The binder covered a mostly helical surface on the Stage 0 sporulation protein A homolog from Bacillota, where a hydrophobic patch is bordered by loops and charged side chains.

Target sequence: MKLLIIDDSVFSQRMVASLIKKHLENAELYFAKDGYEGFQQYKNIKPDYTFVDLLMPTISGGELIALIKEYDSNAKIIVVSADVQKSVKDEISDYGIVAFLNKPFNDERAKYICDMMRDDSNAR

Starting minibinder, 66 residues: GVEEELRTLRAELERLRRASPLYGPLITRVFRELVEGRSPEGQRRIARQMIRYLRLYLEDEARKAA

Folding the sequences together gives this model.
């Protein structure tokens, strides 16, 4: 299972990686530091799931989600963000994301999302 | 500064480490690994990222406790 993690914080990337590996040991993890690199990596890797941080300094996470969905309407996107207004969450939900996770990405949330990804792949 | 801010959060981290034995040591290890060999400016950037993460974590734990 290939996972792309798009976040401008190296600390957050390493926390996410460590927690996912604990619950989904065979996951192949890929990283991007901004939306431009993230979209390029999406096209190269064709990941099974993509984790997107909404609050990035260059291209917004919402703009990135729109770009990915236009490129691949079947993209499975998991949003991970802090302090997001309801109107932003509603707008993002209209793109048909898989899940919205509040920061911090902790052990509880890692278990939840890893179990969901495992169950989803088994349902095919 | 960053060192002083980390000291004020240390007591709270010790409490949370007892509640989640994996989580506290993980945060410490990740920080130590990321700062090793970096310039002072690079170390400060990593510290700010960790502090932001820790504040969100502590706020989340406070909401669960209430």
């Amino acid at each position: 299972m290939k996972l792309l993690i798009i976040d401008d914080s190296v600390f957050s990337q390493r926390m996410v990686a460590s927690l996912i590996k604990k619950h989904l040991e065979n996951a192949e993890l890929y990283f991007a530091k901004d939306g431009y690199e993230g979209f390029q990596q999406y096209k190269n890797i064709k990941p099974d799931y993509t984790f997107v941080d909404l609050l990035m300094p260059t291209i917004s996470g919402g703009e990135l989600i729109a770009l990915i969905k236009e490129y691949d309407s079947n993209a499975k996107i998991i949003v991970v963000s802090a302090d997001v207004q309801k109107s932003v969450k509603d707008e993002i939900s209209d793109y048909g994301i898989v899940a919205f996770l509040n920061k911090p990405f902790n052990d509880e949330r890692a278990k939840y999302i890893c179990d969901m990804m495992r169950d989803d792949s088994n349902a095919r | 500064g960053v060192e002083e801010e980390l000291r004020t959060l240390r007591a709270e981290l010790e409490r949370l480490r007892r509640a989640s034995p994996l989580y506290g040591p993980l945060i410490t290890r990740v920080f130590r690994e990321l700062v090793e060999g970096r310039s002072p400016e690079g170390q400060r950037r990593i510290a700010r990222q960790m502090i932001r993460y820790l504040r969100l974590y502590l706020e989340d734990e406070a909401r669960k406790a209430a």

Target Phe11, Met15 and Leu19 formed the patch, with Asp8 and Ser9 at one edge and the Lys103 to Asn106 loop alongside. Binder helix 2 lay along the patch, while helix 3 reached Phe11 and both loops. All structures and outcomes here are a model's predictions, unverified by experiment. Each variant was made from, and compared with, the best design so far, called the reference.

## Position 53

Tyr53→Leu was computed to be unfavorable. The helix 3 tyrosine had lain against target Phe11, Met15 and Pro104 and hydrogen-bonded to the Phe105 backbone. Leucine lacks that reach and the hydroxyl, which may explain why no reliable complex emerged.

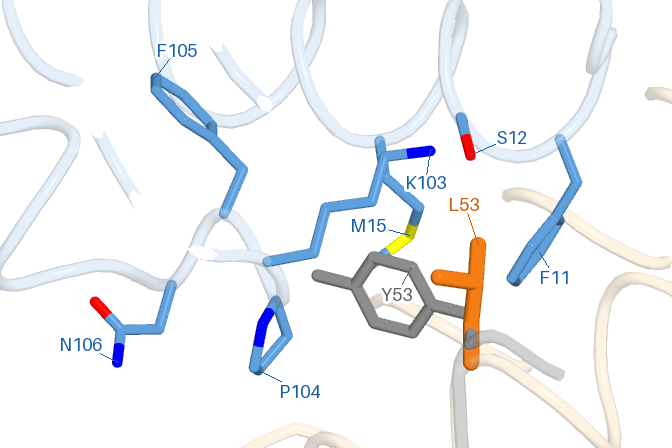
Tyr53→Leu near target Phe11, Pro104 and Phe105, with the old side chain gray, the new one orange and target residues blue. Here and below, any dashes link polar atoms that lie close in one sampled model; the discussion ignores those that don't recur across predictions.

## Positions 26 and 52

Leu26→Phe + Arg52→Met came out behind in the prediction. Leu26 had fitted against target Met15, Ser18 and Leu19, whereas Arg52 only grazed Ser9. The model could not place the variant convincingly; the ring may have been too bulky, though neither replacement was tested alone.

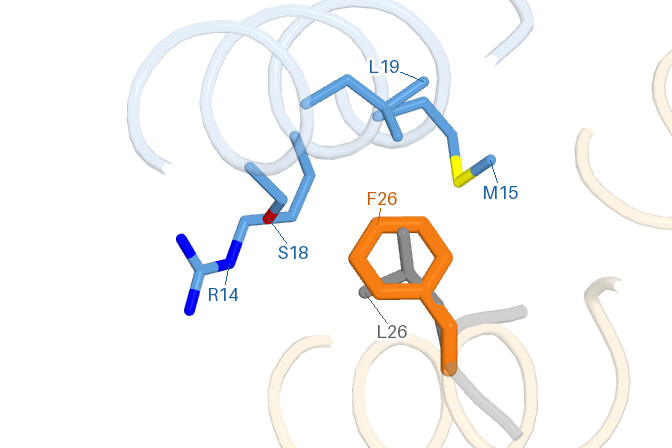
Leu26→Phe beside target Met15, Ser18 and Leu19.

## Positions 49 and 50

Gln49→Glu + Met50→Gln was predicted to be strongly damaging. Gln49 had hydrogen-bonded to the backbone of target Val10 and Phe11, and Met50 had rested on Phe11. Docking became uncertain, possibly because a polar amide suited that aromatic neighbor poorly.

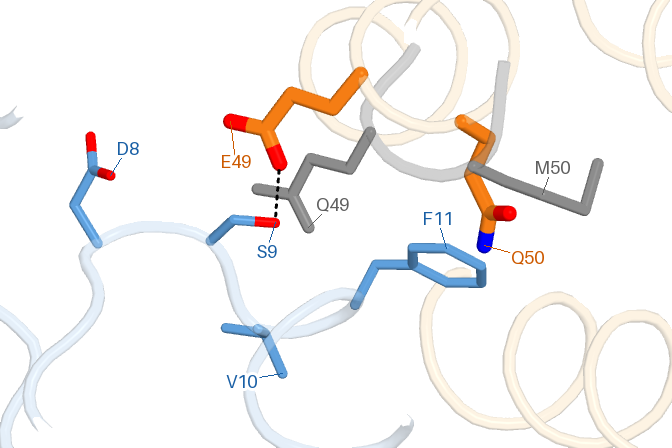
Gln49→Glu + Met50→Gln with target Asp8 through Phe11.

## Position 34

With Leu34→Phe, the design was less likely to bind, by the model. This helix 2 leucine had nestled among target Val10, Phe11 and Arg14. A rigid ring may have crowded them, but there was no dependable structure to confirm it.

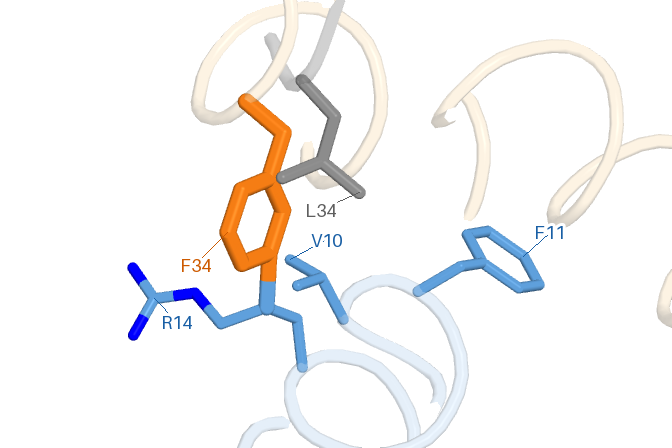
Leu34→Phe near target Val10, Phe11 and Arg14.

## Positions 27 and 54

Ile27→Ala + Leu54→Val came out ahead in the prediction and became the reference. Alanine still touched target Phe11 and Met15, and binder Tyr23 gained contact with target Asp107. Neither residue at 54 steadily touched the target. Smaller side chains may have let the helices settle more comfortably.

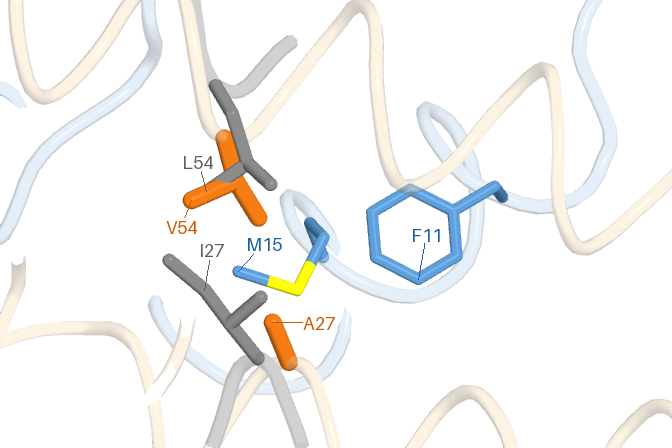
Ile27→Ala + Leu54→Val with target Phe11 and Met15.

## Positions 30 and 53

Val30→Met + Tyr53→Asp was computed to be favorable, and both replacements were carried forward. Methionine kept valine's target partners, Phe11, Arg14 and Met15. Aspartate gave up tyrosine's contacts with target Ser12 and Lys103 to Phe105, but stayed against Phe11 and hydrogen-bonded to Ser9. A short hydrogen-bond acceptor plausibly suited this serine-lined edge.

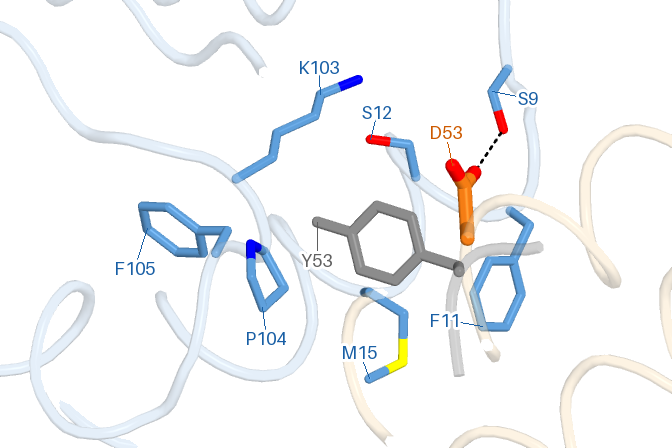
Tyr53→Asp among target Ser9, Phe11, Ser12 and Pro104.

## Positions 53 and 60

The prediction put Asp53→Val + Asp60→Glu behind the reference. Valine kept contact with target Phe11 but lost the Ser9 hydrogen bond. Glu60 retained target Pro104 and Asn106 and added a salt bridge to Arg109, so the loss at 53 may have outweighed the new charge pair.

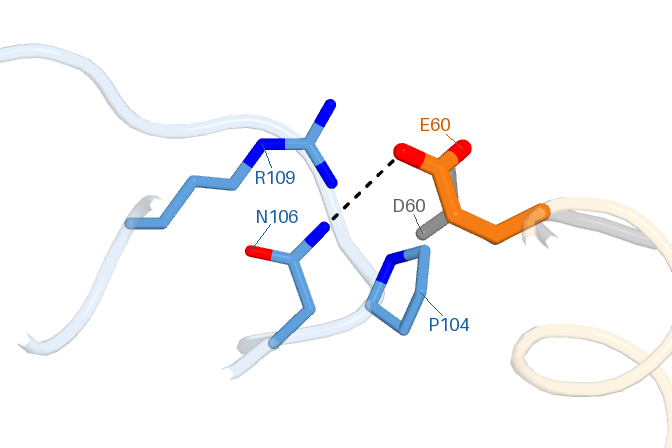
Asp60→Glu beside target Pro104, Asn106 and Arg109.

## Positions 49 and 50 again

Gln49→Glu + Met50→Ala was predicted to be advantageous and became the reference. Gln49 had been bonding to the target Asp8 backbone; glutamate instead engaged the backbone of Val10 and Phe11, at the start of a helix, where free NH groups typically welcome a negative charge. Ala50 still touched target Phe11, while binder Ala27 moved from Phe11 to target Met15. The two replacements' contributions were not separated.

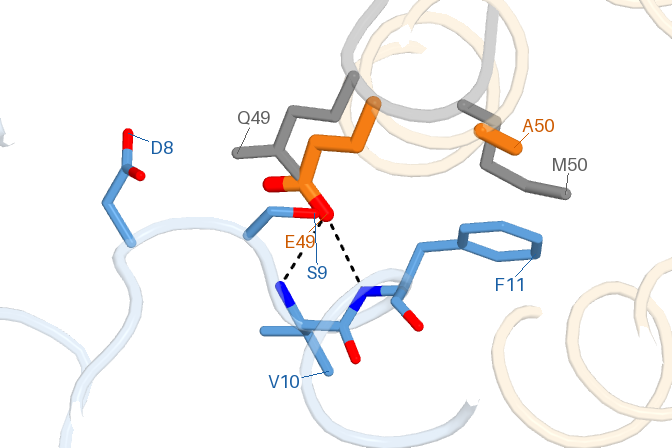
Gln49→Glu + Met50→Ala with target Asp8, Ser9, Val10 and Phe11.

## Position 30

Met30→Val made the design more likely to bind, by the model, and was kept. Both side chains met target Phe11, Arg14 and Met15, so the contacts did not explain the gain. The preference for valine suggested that Asp53 had driven the earlier paired improvement.

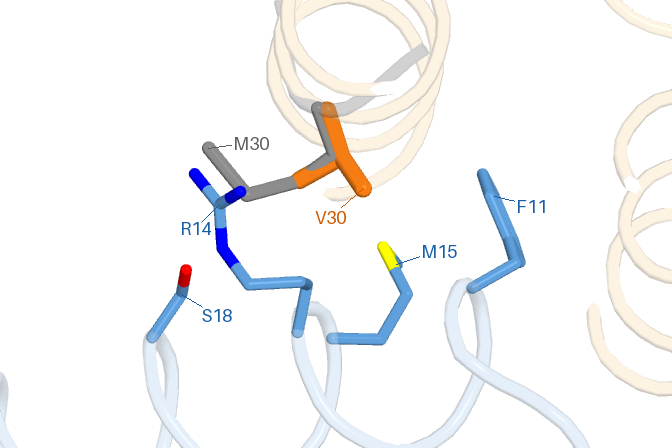
Met30→Val facing target Phe11, Arg14 and Met15.

## Position 23

Tyr23→Asn was computed to be highly unfavorable. From early in helix 2, tyrosine had spanned target Leu19, Asn106 and Asp107 and hydrogen-bonded to the Asp107 backbone. Asparagine only brushed the latter two residues, apparently too short to bridge the gap.

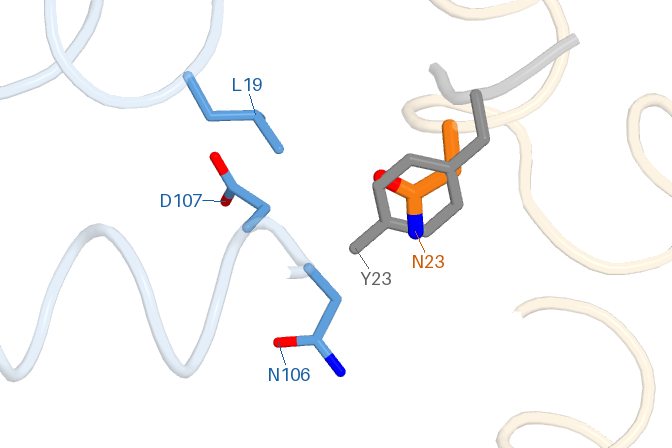
Tyr23→Asn near target Leu19, Asn106 and Asp107.

## Position 53 again

Asp53→Trp came out far behind in the prediction. In this reference, aspartate touched target Phe11 and hydrogen-bonded to the Ser12 backbone. Tryptophan covered target Phe11, Met15 and Pro104 but lost that bond, suggesting that broader hydrophobic contact could not replace a small polar anchor.

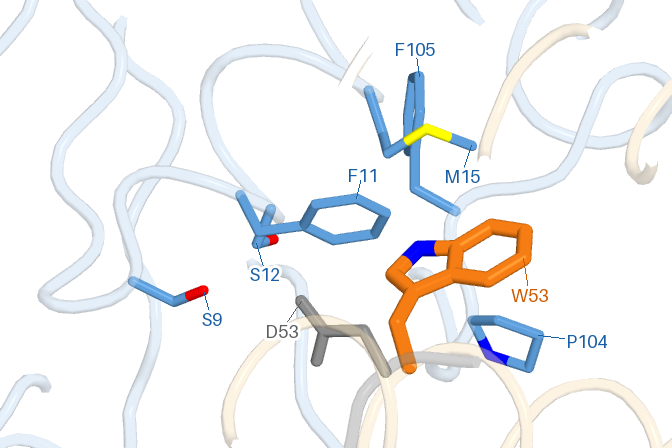
Asp53→Trp among target Phe11, Ser12, Met15 and Pro104.

## Positions 53 and 56

Asp53→Gln + Leu56→Gln left the design much less likely to bind, by the model. No trustworthy arrangement was found. The longer, neutral residue at 53 may have missed the target Ser12 backbone, while position 56 lost a hydrophobic side chain that had leaned on target Lys103 and Pro104.

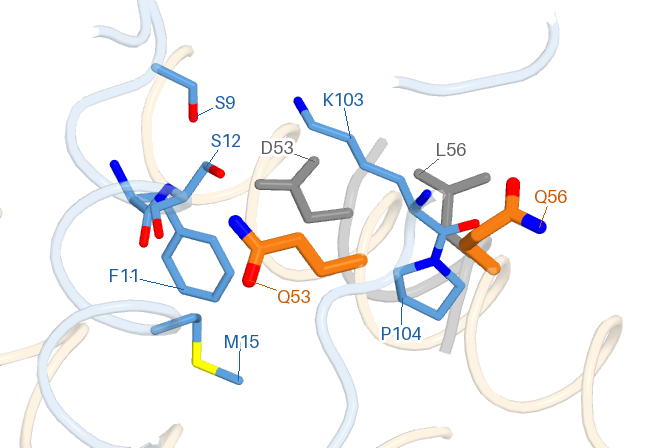
Asp53→Gln + Leu56→Gln laid onto the reference pose, near target Ser12, Lys103 and Pro104.

## Positions 23 and 50

Tyr23→Glu + Ala50→Gln was predicted to be severely damaging. The binder's placement was unresolved. Glutamate removed the ring and may have been repelled by target Asp107, while glutamine brought a larger, polar group to a position facing target Phe11.

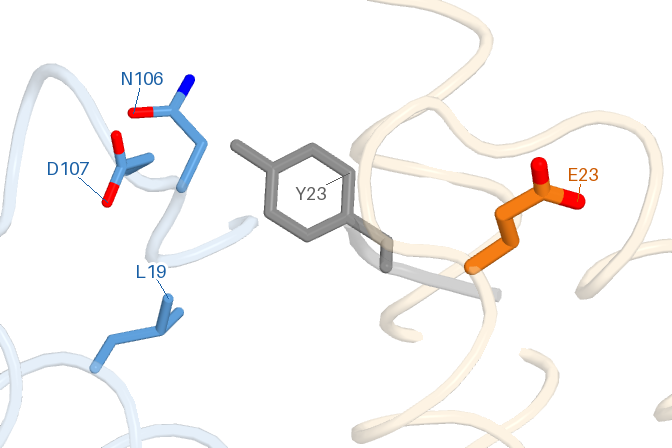
Tyr23→Glu overlaid on the reference pose, with target Leu19, Asn106 and Asp107.

## Positions 30 and 33

Val30→Phe + Glu33→Gln fell far behind in the prediction, with no credible docking. Phenylalanine may have overfilled valine's space against target Phe11, Arg14 and Met15. Neutral glutamine also could not preserve the salt bridge from Glu33 to target Arg14.

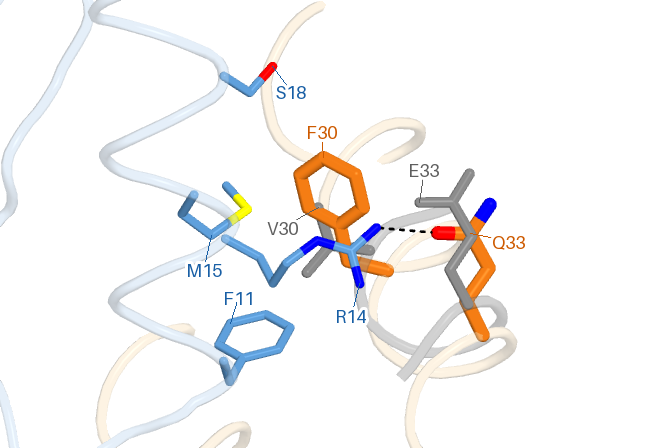
Val30→Phe + Glu33→Gln beside target Phe11, Arg14, Met15 and Ser18.

## Positions 27 and 33

Ala27→Ile + Glu33→Ser was computed to be unfavorable. Isoleucine reached target Phe11 as well as Met15, but serine lost the Arg14 salt bridge, and binder Leu22 left target Asp107. Added bulk, lost charge or both could have been responsible.

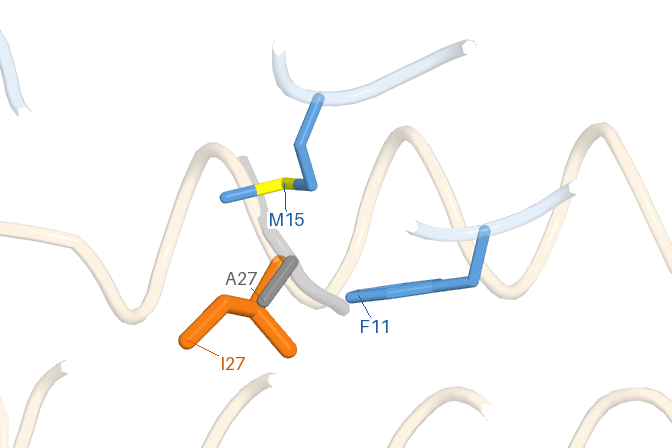
Ala27→Ile facing target Phe11 and Met15.

## Positions 50 and 57

By the model, Ala50→Trp + Tyr57→Phe was far less likely to bind, and its position on the target was uncertain. Tyr57 had contacted target Met15 and Pro104 to Asn106, with a hydrogen bond to the Phe105 backbone that phenylalanine's side chain cannot make. Tryptophan may also have crowded target Phe11.

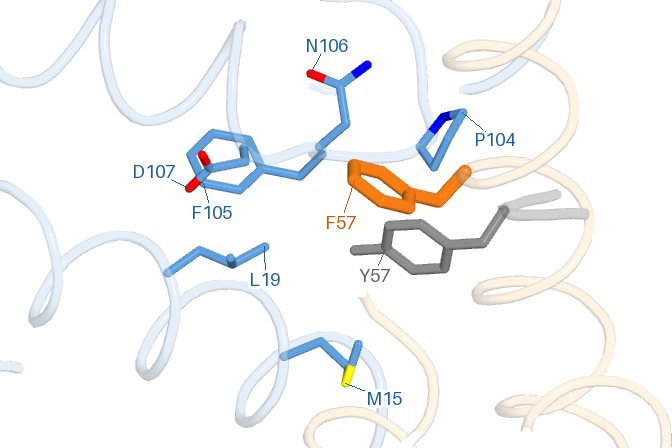
Tyr57→Phe laid onto the reference pose, near target Met15, Pro104, Phe105 and Asn106.

## Positions 23 and 54

Tyr23→Arg + Val54→Asp was predicted to be very damaging and gave no reliable complex. Arginine probably could not reproduce tyrosine's fit, despite the nearby negative charge of target Asp107. Val54 had scarcely reached target Phe11, so aspartate there may instead have disturbed the binder's own packing.

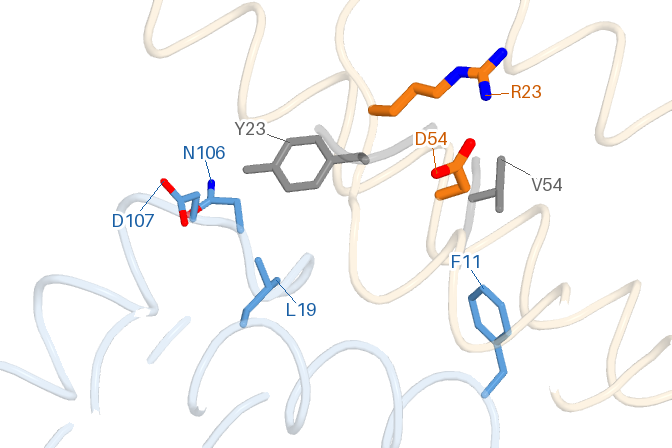
Tyr23→Arg + Val54→Asp overlaid on the reference pose, with target Phe11, Leu19 and Asp107.

## Positions 27 and 49

Ala27→Ile + Glu49→Gln was computed to be strongly unfavorable. The binder shifted: glutamine bonded to target Asp8 in place of the Val10 and Phe11 backbone, and isoleucine only skimmed Phe11. Binder Tyr23 lost its bond to target Asp107 and moved onto Phe11 and Met15. Together, the replacements seemed to disrupt the alignment at both ends of the interface.

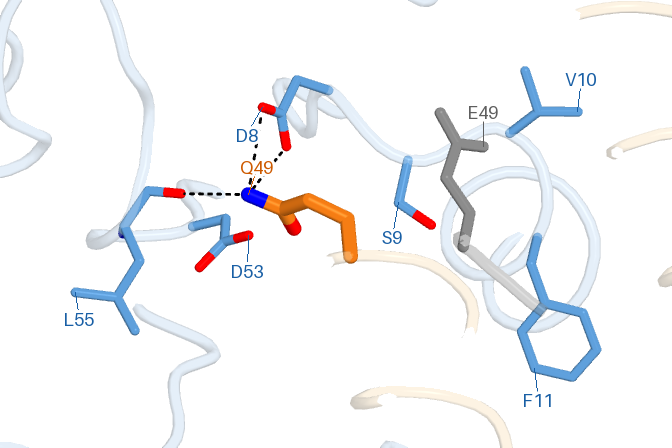
Glu49→Gln near target Asp8, Ser9, Val10 and Phe11.

## Positions 26 and 50

Leu26→Pro + Ala50→Arg came out far behind in the prediction, without a well-defined complex. Proline removed the leucine that met target Met15, Ser18 and Leu19 and may have distorted helix 2. Arginine put a long, charged side chain where a methyl group had faced target Phe11.

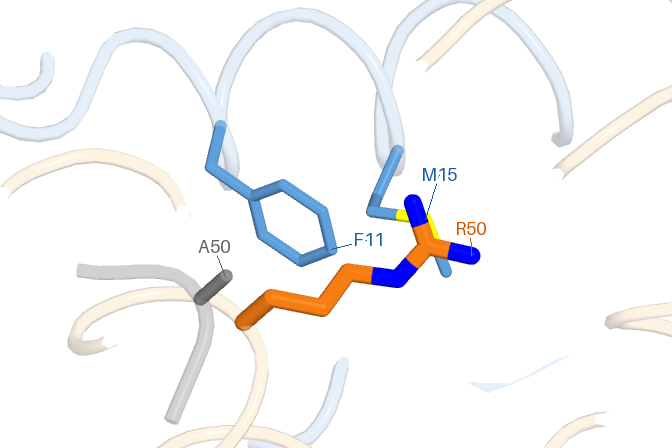
Ala50→Arg laid onto the reference pose, beside target Phe11 and Met15.

## The best design and what the target favors

The best design was the reference established by Met30→Val, predicted to be far ahead of the start. It carried Ile27→Ala + Gln49→Glu + Met50→Ala + Tyr53→Asp + Leu54→Val.

Final sequence: GVEEELRTLRAELERLRRASPLYGPLATRVFRELVEGRSPEGQRRIAREAIRDVRLYLEDEARKAA

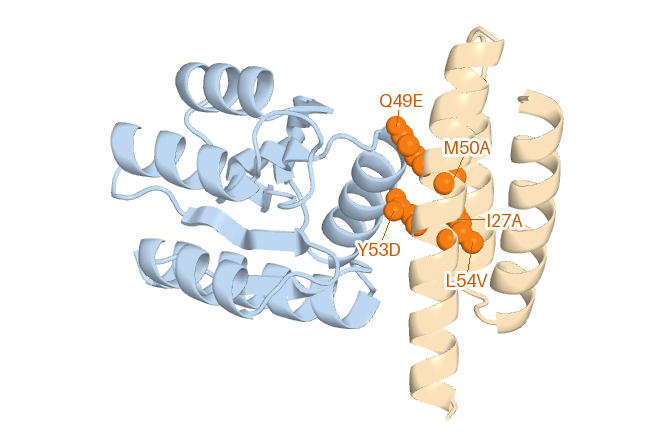
The final complex, with the target pale blue, the binder pale orange and side chains that differ from the start as orange spheres.

The predictions favor modest aliphatic side chains over the target's Phe11, Met15 and Leu19 patch: binder Leu26, Ala27, Val30, Leu34 and Ala50. Beside them, they favor acidic residues at 49 and 53, with Glu49 and Asp53 bonding to the target backbone from Val10 to Ser12. At the other end, they favor tyrosine at 23, spanning target Leu19 and Asp107.

The best design also kept Glu33 paired with target Arg14, and Leu56, Tyr57 and Asp60 along the target's Lys103 to Asn106 loop, although these four were only replaced alongside other residues. The predictions argue against aromatic bulk at 26, 30, 34, 50 and 53, long polar residues at 50, proline at 26, charge at 54 and loss of the Tyr23 ring. Of these cautions, those at 23, 34 and 53 have the most direct support, from single replacements.